# Mutational analysis of a nanobody designed against a DUF4304 protein

The target was a DUF4304 domain-containing protein from Bacteroidota.

Target sequence: MDLTFEKRWRNLLKRMEQRFEAPVDLNGLVFLVGVQELGQHARAFKKDEKVNLMHIGICVLLLPYGYYRELGRDADGWPHFERDRELPPLTGKEQERLMKEALLDYFER

Starting nanobody, numbered sequentially rather than by an antibody scheme: QLQLVESGGGLVQAGGSMRLSCAASRNIGDYTMGWHRQAPGKQRELVAKIFFFFTEYADSVKGRFTISRDNTKNTVYLQMNSLKVEDTAVYYCAAQLPGSKDTYWGQGTQVTVSS

Backbone model:
């Protein structure tokens, strides 16, 4: 089941690995979403900023699903979110699947 | 609102292993969950945190400790391996929603590592 999903996922990874000329995994794609949504010029990010970019990425990916809403940006341009609807108690595998589905939707739109 | 209860602490010899559990009173799947510790006379410090599948560790425990969660049981774990005397502390479970300033804390569980 879901052979189309697995093909879409492999194709996304392949496209992103070609684009960045480096291996890309789930965490790397979530980080990339965070960086893209921040929208700043290319720069090095500190450790705490990288953590924040991961959180931003997850929140952004789940916006179309209704779990989060945007609160706007702070003075430094960083977007903020709050939970709008509680997620069901997903297993680790189910969370991974949800994030892959959200990444596919994000990058195919 | 959210209550956190730690368990699994105790006395262990250096080099040994121990697993801490943190039971939450409701669904924690969208919380950033964390373990902090406080040794006598020191400030509370972050040990590990998890948000979805993203994890972060203090440098002093990286490679020895593993945070994990089972959202269907509303439980977060800290697997502690290769324990050292300096790991002796009260360990606290913490929970925070993204965008919130409020952090929920458990009451702590004592971990004592003897030489």
């Amino acid at each position: 089941m879901d052979l189309t999903f697995e093909k879409r996922w492999r194709n996304l990874l392949k496209r992103m690995e070609q684009r960045f000329e480096a291996p890309v995994d789930l965490n790397g794609l979530v980080f990339l979403v965070g960086v893209q949504e921040l929208g700043q010029h290319a720069r090095a990010f500190k450790k705490d900023e990288k953590v924040n970019l991961m959180h931003i990425g997850i929140c952004v990916l789940l916006l179309p699903y209704g779990y989060y809403r945007e609160l706007g940006r702070d003075a430094d341009g960083w977007p903020h979110f709050e939970r709008d609807r509680e997620l069901p108690p997903l297993t680790g595998k189910e969370q991974e699947r949800l994030m892959k589905e959200a990444l596919l939707d994000y990058f195919e739109r | 609102q959210l209550q956190l209860v730690e368990s699994g602490g105790g006395l262990v010899q250096a080099g040994g292993s121990m697993r801490l559990s943190c039971a939450a009173s409701r669904n924690i799947g969208d919380y950033t969950m964390g373990w902090h510790r406080q040794a006598p006379g020191k400030q509370r410090e972050l040990v590990a945190k998890i948000f979805f599948f993203f994890t972060e560790y203090a440098d002093s425990v990286k490679g020895r400790f593993t945070i994990s969660r089972d959202n269907t049981k509303n439980t977060v774990y800290l697997q502690m391996n290769s324990l050292k005397v300096e790991d002796t502390a009260v360990y606290y479970c913490a929970a925070q929603l993204p965008g919130s300033k409020d952090t929920y804390w458990g009451q702590g569980t004592q971990v004592t590592v003897s030489s």

All structures and binding outcomes described here were predicted computationally, not measured.

(1) The first mutant combined F52M in CDR2 with P98L in CDR3. Phe52 had packed against target Ile58, Leu62, Leu87, Gln95 and Met99, whereas Pro98 only grazed the target. Computed binding went down, and the starting sequence remained the working design. Met52 kept only Ile58 and Gln95, suggesting a loss of hydrophobic packing that Leu98, now against target His55, did not offset.

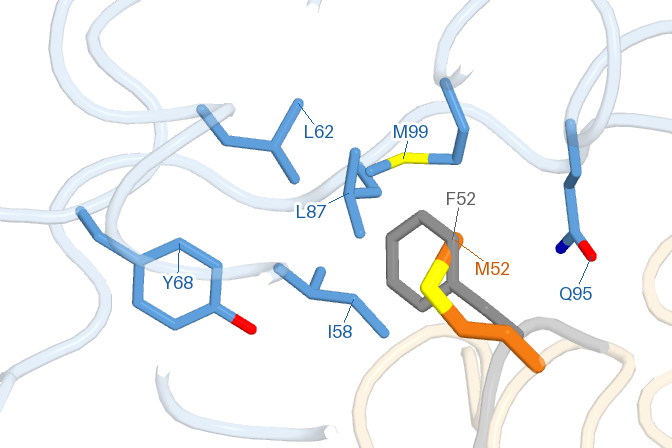
F52M, with the old side chain gray, the new one orange, and target residues including Ile58, Leu87 and Gln95 blue. Only one of the repeated predictions is pictured each time, with dashes for its possible hydrogen bonds; the text follows the consensus of the predictions, so the two can differ.

(2) N27Y changed a CDR1 asparagine that hydrogen-bonded to target Glu86 and the Leu87 backbone; F54L removed a CDR2 ring lying against target Val51 and Met54. The mutant underperformed in silico and was dropped. Tyr27 bonded instead to the target backbone at Pro88 and Leu90, and Leu54 met Met54 and Ile58. The compact asparagine may fit this target loop better.

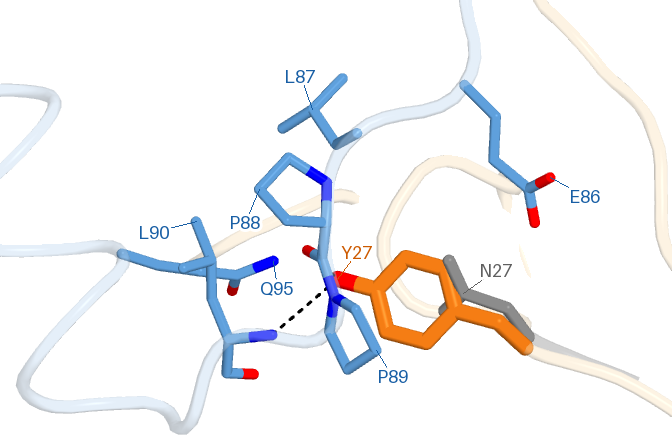
N27Y beside target residues Glu86 to Leu90.

(3) F53V and P98F came next. Phe53, in CDR2, had contacted target Leu26, Asn27 and Met99, while Pro98 made little contact. The pair was predicted to be neutral and was not kept. Val53 lay against target Gln95 and Glu96, and Phe98 against His55 and Cys59. Either position 53 did not need a ring, or the added packing compensated.

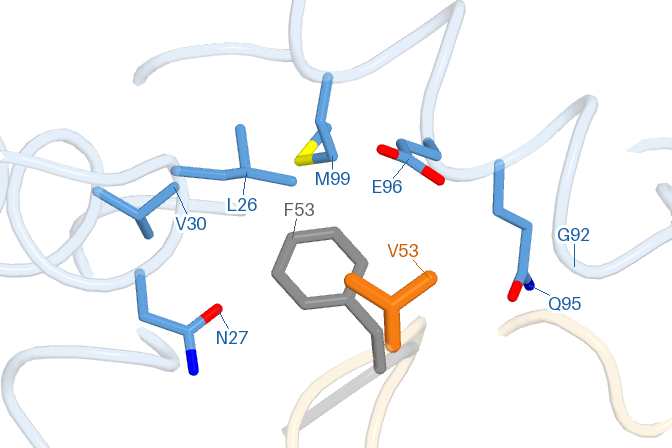
F53V with target Leu26, Asn27, Gln95, Glu96 and Met99.

(4) F51R and F54L replaced CDR2 rings resting on target His55 and Ile58, and on Val51 and Met54, respectively. The mutant was predicted to bind far worse and was discarded. It could not be placed reliably on the target, so no contacts explain the result, although a charge may be unwelcome on this largely nonpolar helix face.

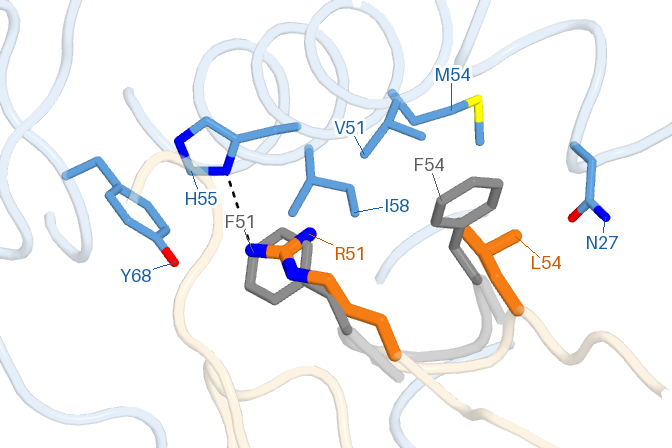
F51R and F54L near target Val51, Met54, His55 and Ile58.

(5) F51W enlarged the ring against target His55 and Ile58, and F53S removed the one against target Leu26, Asn27 and Met99. The modelled interface deteriorated, leaving the working design unchanged. Trp51 exchanged His55 for Met54, and Ser53 only brushed target Asn27. The indole may have fitted poorly, or serine may have buried too little surface.

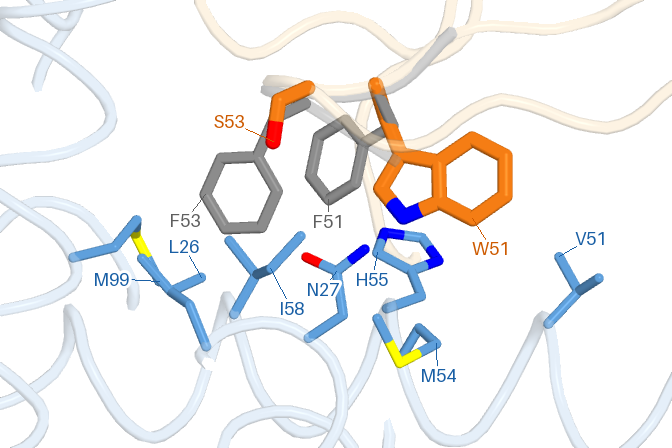
F51W and F53S with target Asn27, Met54, His55 and Ile58.

(6) F51Y added a hydroxyl to the ring on target His55 and Ile58, while G99E replaced a CDR3 glycine that scarcely reached target Phe81. Computed binding went up, and both mutations entered the working design. Tyr51 kept its packing and hydrogen-bonded to His55. Glu99 bonded to target His55, His80 and the Phe81 backbone, and binder Asp30 gained a bond to target Tyr68. Polar partners for the histidines probably helped, though neither mutation was tested alone.

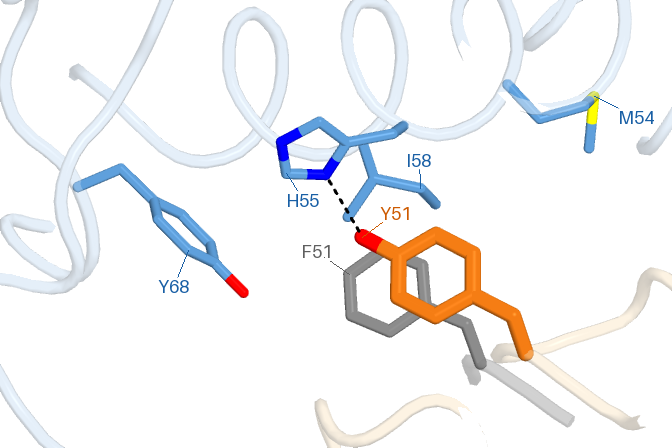
F51Y with target Met54, His55, Ile58 and Tyr68.

(7) Y31R replaced a CDR1 tyrosine at the edge of target Arg83, and E99D shortened the glutamate bonded to His55, His80 and Phe81. The pair was predicted to be deleterious and was rejected. Arg31 brought a positive charge close to Arg83, and Asp99 lost the hydrogen bonds. Both repulsion and insufficient reach were plausible causes.

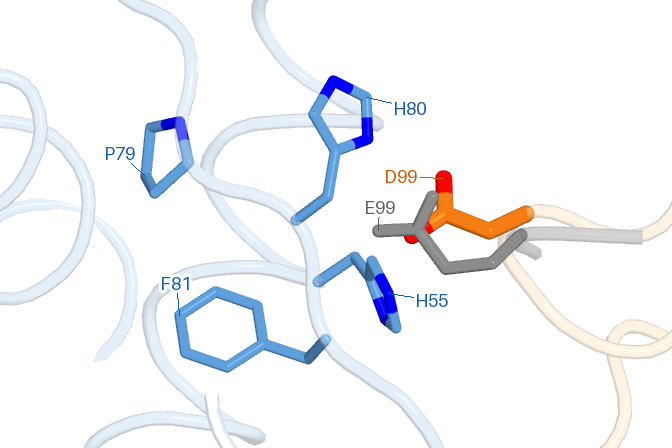
E99D with target His55, His80 and Phe81.

(8) F52H altered the ring then contacting target Ile58, Leu87 and Gln95, and L97Y a CDR3 leucine on target Arg83. Computed binding was essentially unchanged, and neither was adopted. His52 retained Ile58 and hydrogen-bonded to Gln95, while Tyr97 stayed on Arg83. The new bond may have balanced the lost packing with Leu87.

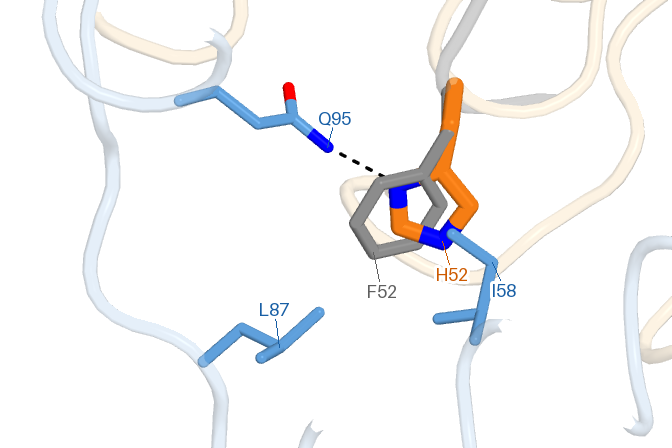
F52H with target Ile58, Leu87 and Gln95.

(9) Y31T was paired with Y51R. Tyr31 had hardly touched target Arg83, whereas Tyr51 engaged His55 and Ile58. The mutant was predicted to bind worse and was set aside. Thr31 made no persistent contact. Arg51 hydrogen-bonded to target His55 and Tyr68, but packing elsewhere on target Lys47, Arg83 and Thr91 was lost. The new bonds apparently could not make up for the two rings.

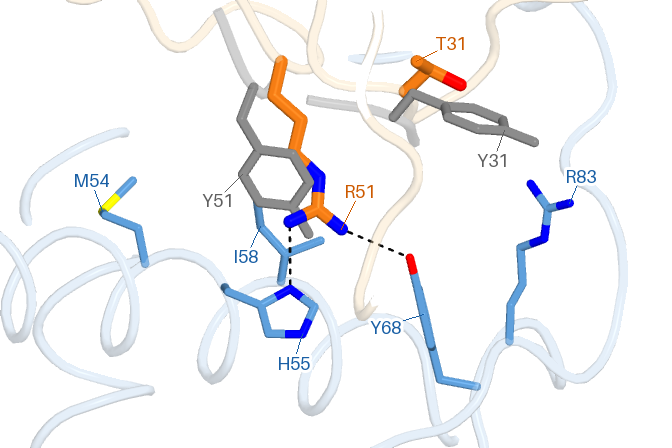
Y51R and Y31T with target His55, Ile58, Tyr68 and Arg83.

(10) D30E lengthened a CDR1 acid that bonded to target Tyr68, formed a salt bridge with Arg83 and touched Leu87. F53L replaced the ring on target Leu26, Gln95, Glu96 and Met99. This mutant outperformed the working design in silico and succeeded it. Glu30 kept its partners and added a bond to the Leu87 backbone, despite nearing the like charge of target Glu86. Leu53 lost Met99, but its backbone bonded to target Asn27. The added hydrogen bonds may explain the gain.

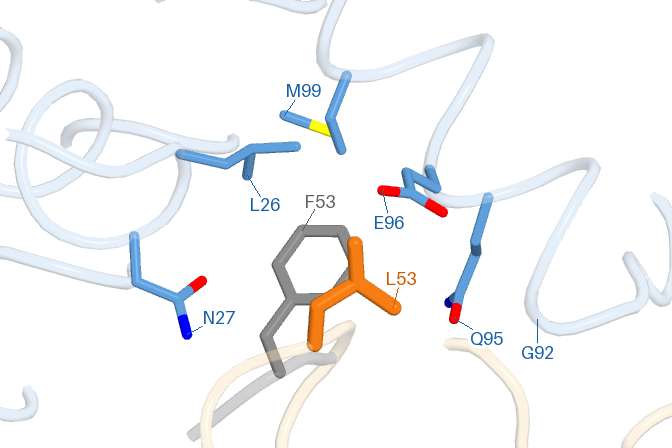
F53L with target Leu26, Asn27, Gln95 and Glu96.

(11) E30M removed the carboxylate engaging target Tyr68 and Arg83, and F52V the ring on Ile58, Leu62, Leu87 and Met99. Computed binding went down sharply, and neither was retained. Met30 packed in the same area without the salt bridge or hydrogen bonds, and Val52 reached only Ile58. A polar anchor and a hydrophobic one were probably lost together.

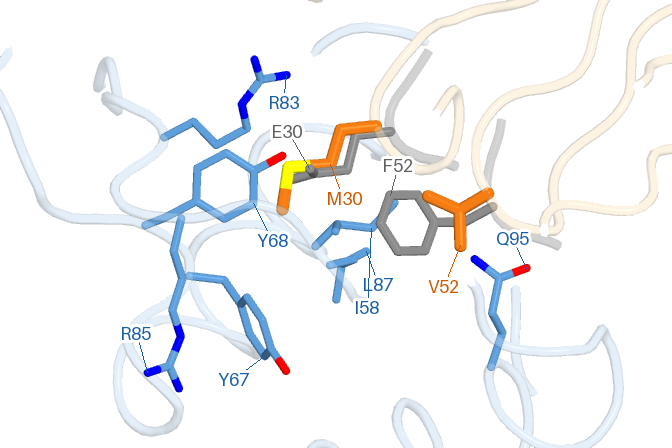
E30M and F52V with target Ile58, Tyr68, Arg83 and Leu87.

(12) N27I replaced the asparagine bonded to target Glu86 and Leu87, and Y51Q the tyrosine on His55 and Ile58. The modelled interface deteriorated severely, so the working design stood. Both new side chains made only glancing contact, presumably because the isoleucine side chain cannot hydrogen-bond and glutamine lacks a ring's broad face.

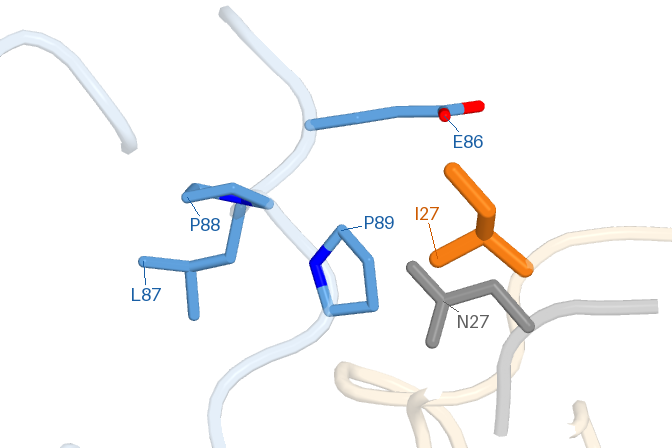
N27I beside target residues Glu86 to Pro89.

(13) F52I changed the ring on target Ile58, Leu62, Leu87 and Met99, and L53E the leucine on Leu26, Gln95 and Glu96. The pair was predicted to be strongly deleterious and was dropped. No dependable binding geometry emerged, so repulsion between binder Glu53 and target Glu96, like poorer packing by Ile52, remained conjecture.

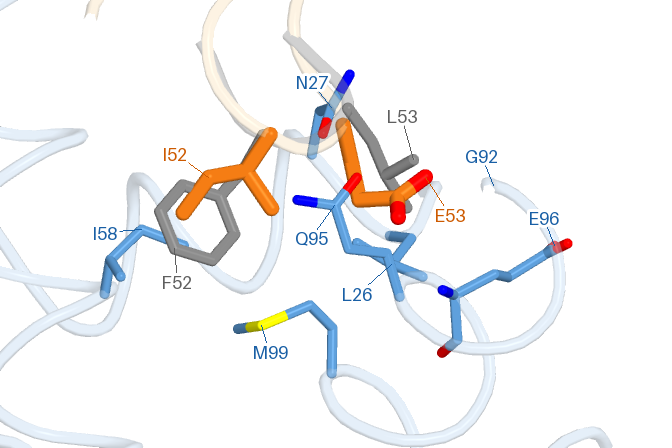
L53E and F52I, overlaid on the working design's pose, near target Leu26, Ile58 and Glu96.

(14) E56D and E99D shortened two acids: Glu56 in CDR2, paired with target Lys47, and Glu99, which contacted His55, His80 and Phe81. The mutant underperformed in silico and was not carried forward. Asp56 preserved the salt bridge, but Asp99 again barely reached its partners, making length at position 99 the likelier cause.

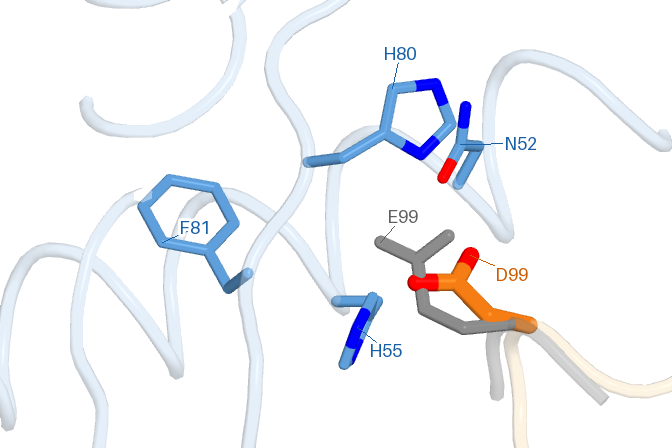
E99D with target Asn52, His55, His80 and Phe81.

(15) G29V replaced a CDR1 glycine that by then only skimmed target Gln95, and Q96R a CDR3 residue without stable target contact. The mutant was predicted to bind better and became the working design. Val29 packed against target Leu87, while Arg96 remained unengaged. Binder Glu30 lost its bond to the Leu87 backbone but no longer lay close to target Glu86. Added hydrophobic contact was a plausible reason, although an indirect effect of Arg96 was not excluded.

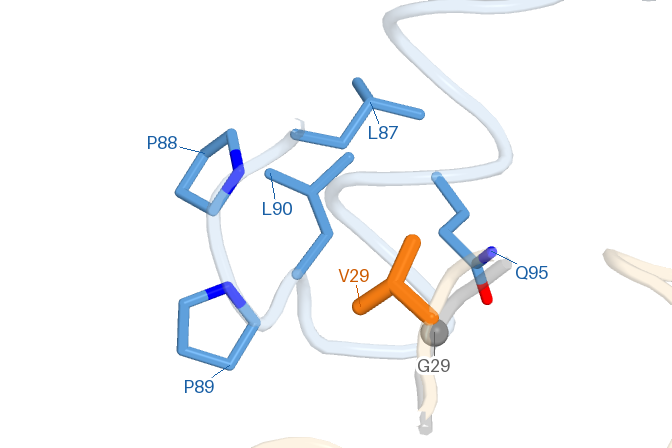
G29V with target Leu87, Pro89 and Gln95.

(16) E56D was combined with K101R in CDR3. Glu56 now made only marginal contact with target Lys47 and Val51, and Lys101 had no lasting partner. The mutations were predicted to be neutral and were not adopted. Asp56 formed a salt bridge with Lys47, and Arg101 found no steady contact, suggesting that this bridge contributed little.

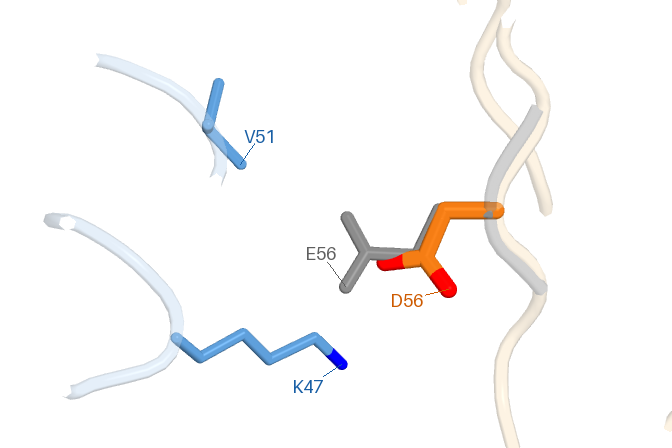
E56D with target Lys47 and Val51.

The best design overall was mutant 15, carrying G29V, D30E, F51Y, F53L, Q96R and G99E. It was predicted to bind far better than the starting nanobody, and its interface was modelled with confidence.

Final sequence: QLQLVESGGGLVQAGGSMRLSCAASRNIVEYTMGWHRQAPGKQRELVAKIYFLFTEYADSVKGRFTISRDNTKNTVYLQMNSLKVEDTAVYYCAARLPESKDTYWGQGTQVTVSS

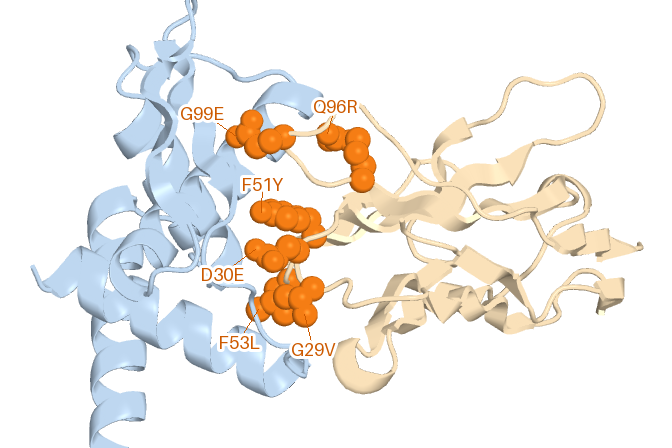
The final complex, with the target pale blue, the nanobody pale orange and side chains differing from the start as orange spheres.

Because mutations came in pairs, preferences at single positions are inferences. In CDR1, the predictions favored Asn27 bonding to target Glu86 and Leu87, a small hydrophobe at position 29 against Leu87, and glutamate at 30 for target Tyr68 and Arg83. In CDR2, they favored tyrosine at 51 on target His55 and Ile58, an aromatic ring at 52 against Ile58, and a nonpolar residue such as leucine at 53, with Phe54 retained on target Met54. In CDR3, they favored glutamate at 99, long enough to reach target His55 and His80. They argued against replacing binder Asn27, removing the acid at 30, shortening Glu99, or placing arginine at 31, arginine, glutamine or tryptophan at 51, a nonaromatic residue at 52, serine or glutamate at 53, or leucine at 54.